# Designing a minibinder against a SnoaL-like protein

The starting design is an 86-residue minibinder that sits against its target, a SnoaL-like domain-containing protein from leotiomyceta, mainly through its third helix and the following loop.

Target sequence: MDTSRTSNAEWPSDIPAPAPVKKWLETLFPLLDSKDPDVPEKVARLYTEDAEVHGAAGMAKGTEQIIAARIKSWAVMEERRHELLRVFTSKKDFSDLLLICKLKATLKNGNEVSGEFISHLVFKGDTSVDPKGSLYTIWNDSAPWLKAMGFKIEKPDAE

Starting binder: SAEDEFLELTKDPNYSEDPEVVKKLIKLAKKIIKEFEEEGDDDVDLPNIKFLVEVVEYLPGFVNPYGIKSVFDSLAEYIEYKRRKQ

The binder's F51, L52 and V55 lie against a largely nonpolar surface that includes the target's V76, M149 and F151, while its loop runs past the target's A56. All structures and binding effects here are computed, not measured.

## Helix 3 and the following loop

Round 1. The binder's N48, in helix 3, has no steady target contact. Suppose N48R were introduced: what would happen to binding?

Result: It is predicted to improve greatly, and N48R enters the running best. Arginine hydrogen-bonds to the backbone of the target's G150 and rests against G150 and K152. Its reach probably outweighs the nearby like charge of K152.

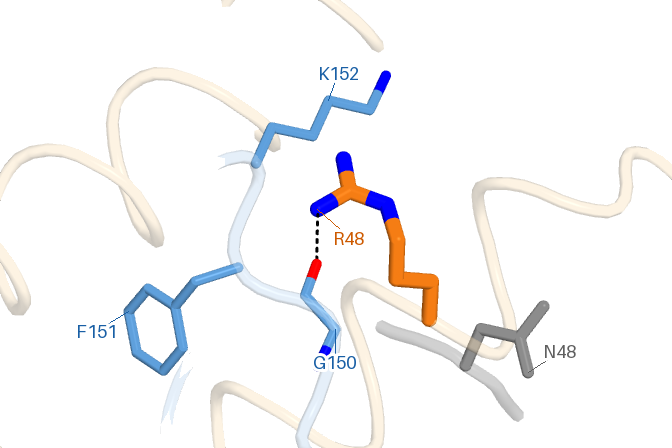
N48R beside the target's G150, F151 and K152, with the old side chain gray, the new one orange and target residues blue. Throughout, dashed lines are the polar contacts of just the one model drawn; the description keeps to bonds found in a majority of the models.

Round 2. The binder's loop residue G61 shares a backbone hydrogen bond with the target's A56. Is binding worse or better with G61Y?

Result: Worse, by prediction, so G61 stays. Tyrosine keeps the bond and adds contact with A56, so the contacts don't explain the drop. The loop may need glycine's flexibility.

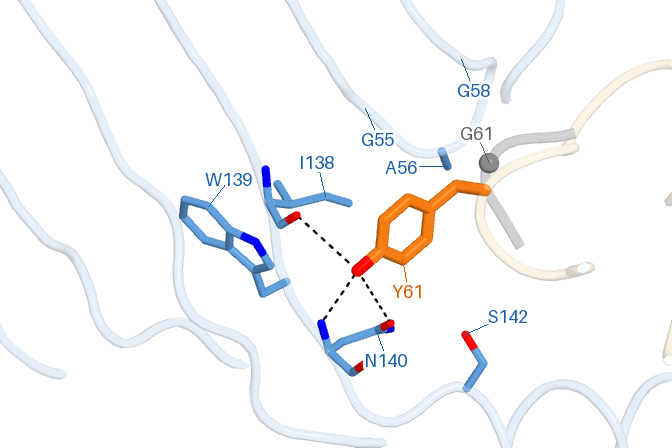
G61Y near the target's G55, A56 and W139.

Round 3. Next along the binder's loop, F62 touches the target's A56, W145 and M149. Does F62L make a better binder?

Result: No, a worse one in the model, and the change is set aside. Leucine keeps those partners and adds a backbone hydrogen bond with A56, leaving the decline unexplained.

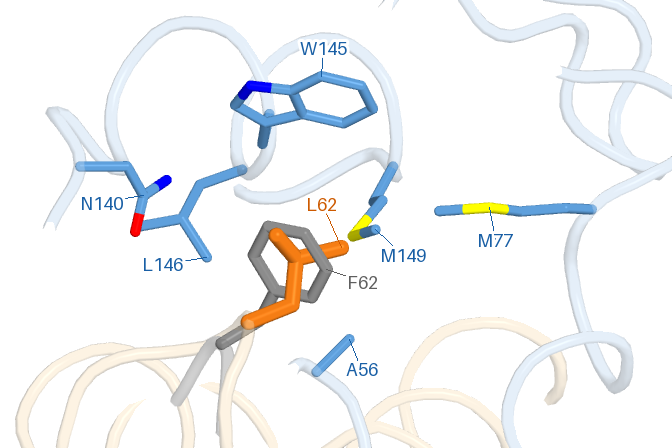
F62L with the target's A56, W145, L146 and M149.

Round 4. The binder's Y58, in helix 3, leans on the target's A75. If you ordered the Y58N variant, should you expect it to bind better or worse than the running best?

Result: Better; predicted binding improves, and Y58N is kept. Asparagine still meets A75, and the binder's V55 regains a contact with the target's F151 that lapsed with N48R. A smaller side chain may let the helix settle.

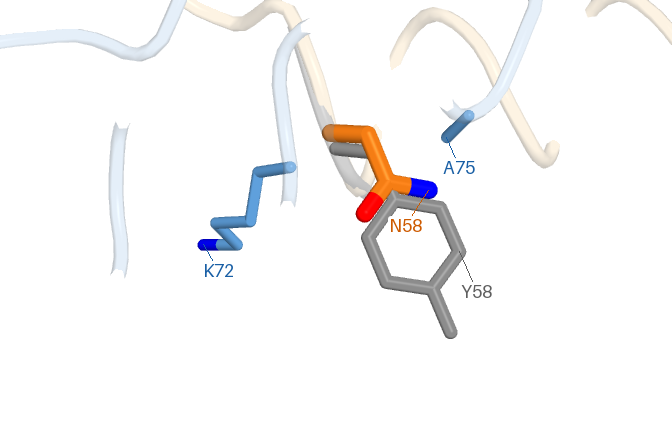
Y58N beside the target's K72 and A75.

Round 5. The binder's F51, in helix 3, touches the target's V76, K108, N109 and M149. After F51I, does binding go down?

Result: Yes, predicted binding falls sharply, so F51 stays. Isoleucine reaches only V76. Shorter and branched near the backbone, it probably cannot fill the space the ring occupies.

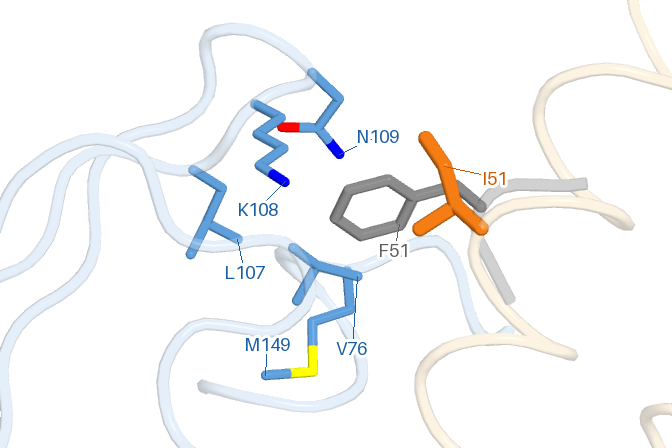
F51I among the target's V76, K108, N109 and M149.

Round 6. The binder's loop residue L59 meets the target's A56 and V76. Would L59F be worth keeping for binding?

Result: Not especially; computed binding barely changes, and L59 remains. The ring also reaches the target's S73, M77 and M149, but the binder's V55 loses the target's F151. Gains and losses may cancel.

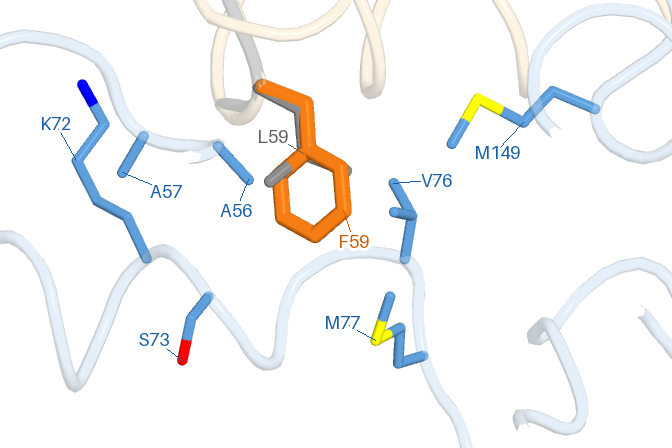
L59F among the target's A56, S73, V76, M77 and M149.

## Helix 4 and the neighboring contacts

Round 7. The binder's Y66, in helix 4, has no lasting contact with the target. What would happen with Y66I?

Result: Probably little change in predicted binding, so it is not adopted. Isoleucine finds no steady partner either, suggesting this position contributes little to the interface.

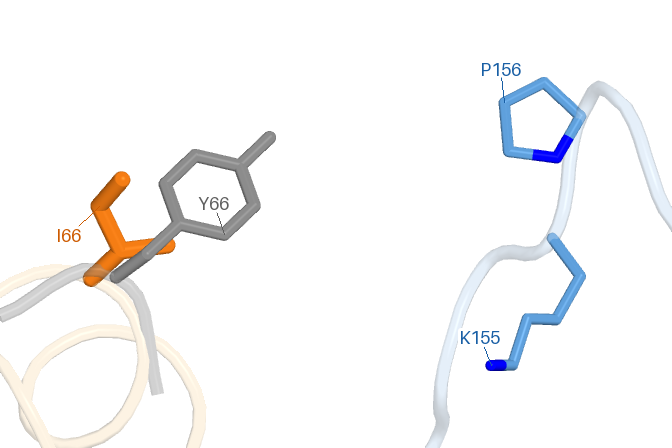
Y66I with the target's K155 and P156.

Round 8. The binder's G67, also in helix 4, only grazes the target's F151. Is binding worse or better with G67F?

Result: Neither; the prediction is about level, and the running best stands. The ring lies against the target's L146 and F151, while the binder's V55 loses F151, perhaps offsetting the gain.

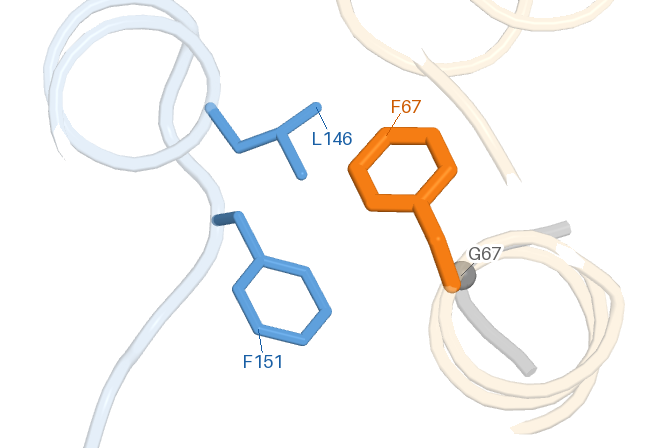
G67F beside the target's L146 and F151.

Round 9. The binder's F51 spans the target's V76, K108, N109 and M149, and its V71, in helix 4, touches the target's F151. Does F51H/V71A make a better binder?

Result: No, a far worse one by prediction, and both changes are dropped. Alanine still touches F151. Histidine keeps V76 and hydrogen-bonds to M149's backbone but loses K108 and N109, while the binder's R48 loses its bond to the target's G150. The polar ring may suit this site poorly, though the pairing obscures each change's share.

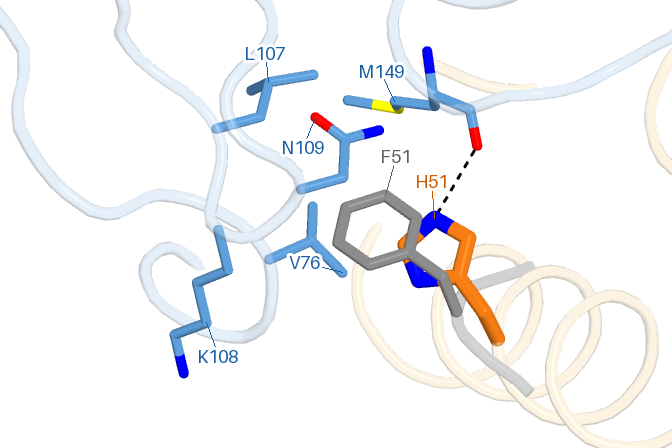
F51H among the target's V76, K108, N109 and M149.

Round 10. F51H/E57D combines that same change at the binder's F51 with one at its E57, a helix 3 residue that just brushes the target's K72. Should you expect this variant to bind better or worse than the running best?

Result: Much worse in the model, so neither change is kept. Aspartate brushes K72 as before, while histidine and R48 suffer the same losses as in round 9. That points to F51H, although it is never tested alone.

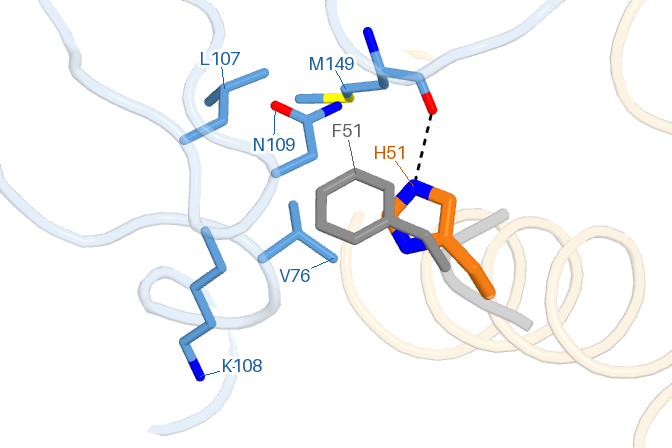
F51H, from the F51H/E57D variant, with the target's V76, N109 and M149.

Round 11. The binder's F62 rests on the target's A56, W145 and M149, while its S74, in helix 4, has no steady partner. After F62L/S74E, does binding go down?

Result: No, it is predicted to go up, and both changes join the running best. Glutamate forms a salt bridge with the target's K152. Leucine keeps the old partners, bonds to A56's backbone and also reaches the target's S142 and L146. Since F62L alone fares worse in round 3, the salt bridge is a plausible cause, but S74E is not isolated and the design now also carries Y58N.

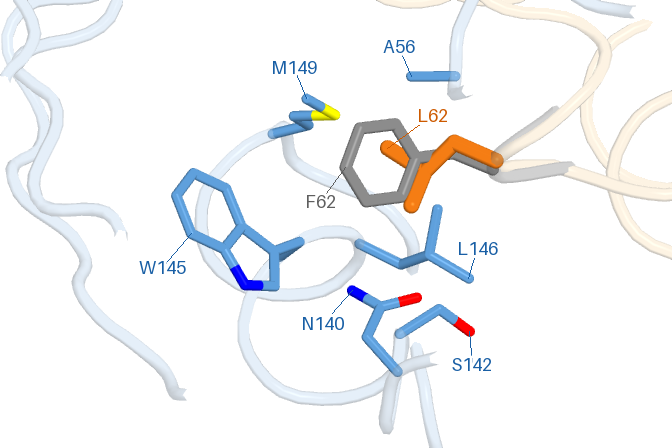
F62L with the target's A56, S142, W145, L146 and M149.

Round 12. The binder's G67 still makes only glancing contact with the target's F151. Would G67L be worth keeping?

Result: Yes, predicted binding improves, and it is carried forward. Leucine nestles against the target's L146 and F151, although the binder's L62 loses its backbone bond to the target's A56. Phenylalanine reaches the same partners without benefit in round 8, so leucine's shape may fit better, or the intervening changes may matter.

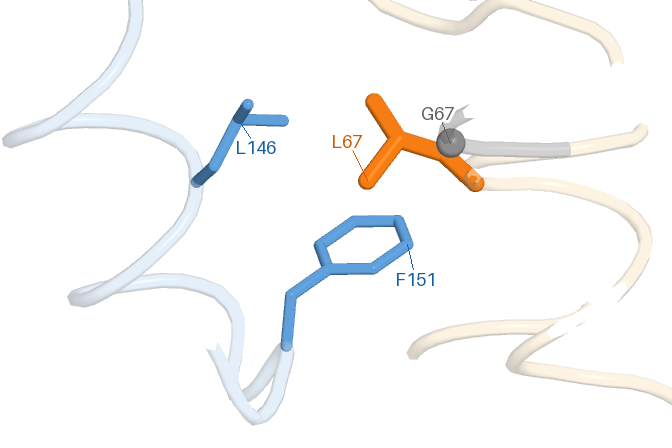
G67L against the target's L146 and F151.

## Along helix 3

Round 13. The binder's D45 makes no steady target contact. Suppose D45E were introduced: how would binding respond?

Result: Hardly at all, by prediction, so D45 stays. The longer side chain forms a salt bridge with the target's K152, which may add little because the binder's E74 already pairs with that lysine.

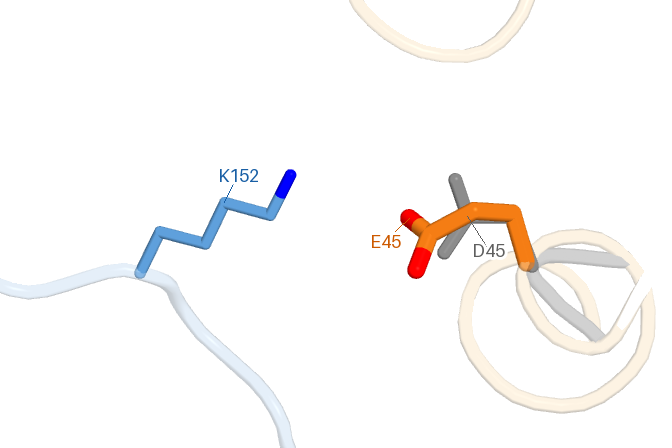
D45E beside the target's K152.

Round 14. The binder's P47 also lacks a steady partner. Is binding worse or better with P47A?

Result: Neither; modelled binding is about the same, and proline is retained. Alanine generally suits helices, but it makes no lasting target contact here either.

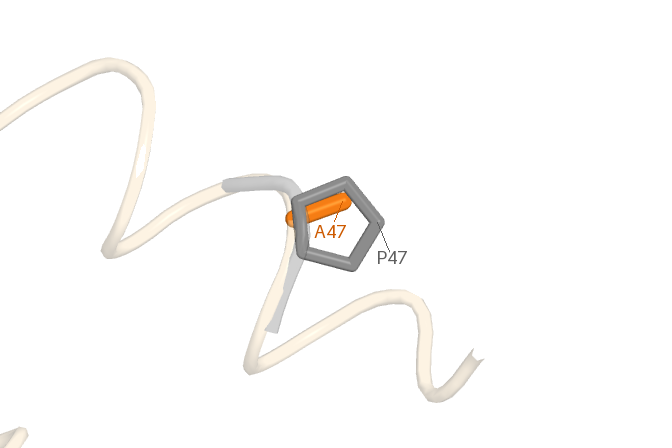
P47A, with no target residue close enough to be drawn.

Round 15. The binder's F51 touches the target's V76, K108, N109 and M149, and its L52 touches the target's M149, G150 and F151. Does F51L/L52M make a better binder?

Result: No, it is predicted to be little different, and is not adopted. Leucine keeps V76, N109 and M149, while methionine keeps G150 and F151. In this pairing, leucine seems to preserve enough nonpolar reach, unlike isoleucine or histidine.

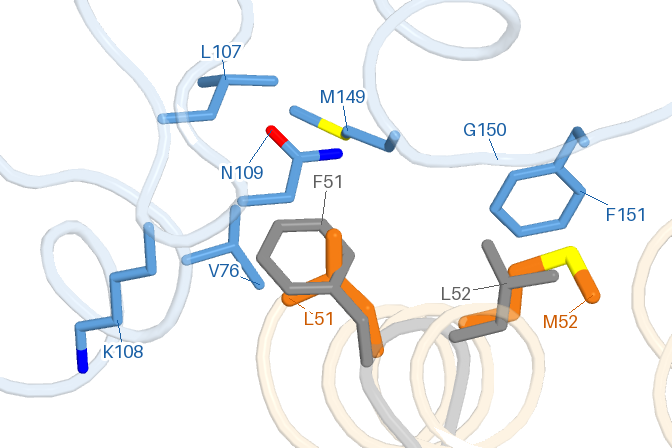
F51L/L52M with the target's V76, N109, M149, G150 and F151.

## What the target wants

The overall best carries N48R/Y58N/F62L/G67L/S74E. It is predicted to bind far better than the start, with a confidently modelled interface.

Final binder: SAEDEFLELTKDPNYSEDPEVVKKLIKLAKKIIKEFEEEGDDDVDLPRIKFLVEVVENLPGLVNPYLIKSVFDELAEYIEYKRRKQ

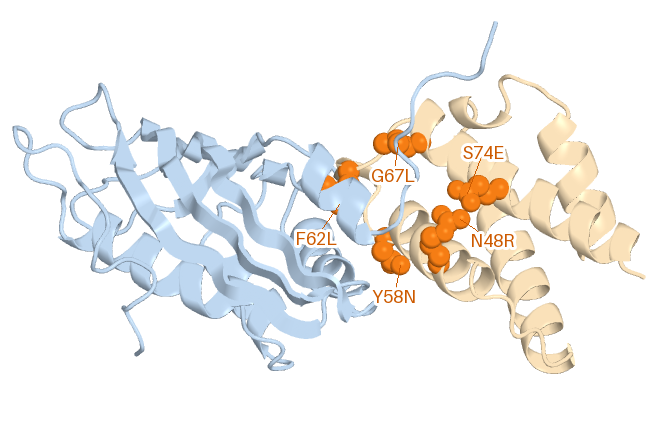
The whole final complex, with the target pale blue, the binder pale orange and side chains that differ from the start as orange spheres.

The predictions favor a nonpolar core, with the binder's F51, L52 and V55 covering the target's V76, M149 and F151. Position 51 needs a hydrophobic side chain that reaches the target's N109 and M149. Leucine at 67 extends this core to the target's L146.

At the rim, they favor arginine at binder position 48 for the target's G150 backbone, and asparagine over tyrosine at 58. Glutamate at 74, facing the target's K152, is favored together with leucine at 62.

They argue against isoleucine and probably histidine at 51, tyrosine in place of G61, and F62L alone. Extra contacts are not enough in themselves: a ring at 59 or 67, or another acid aimed at the target's K152, brings no predicted gain.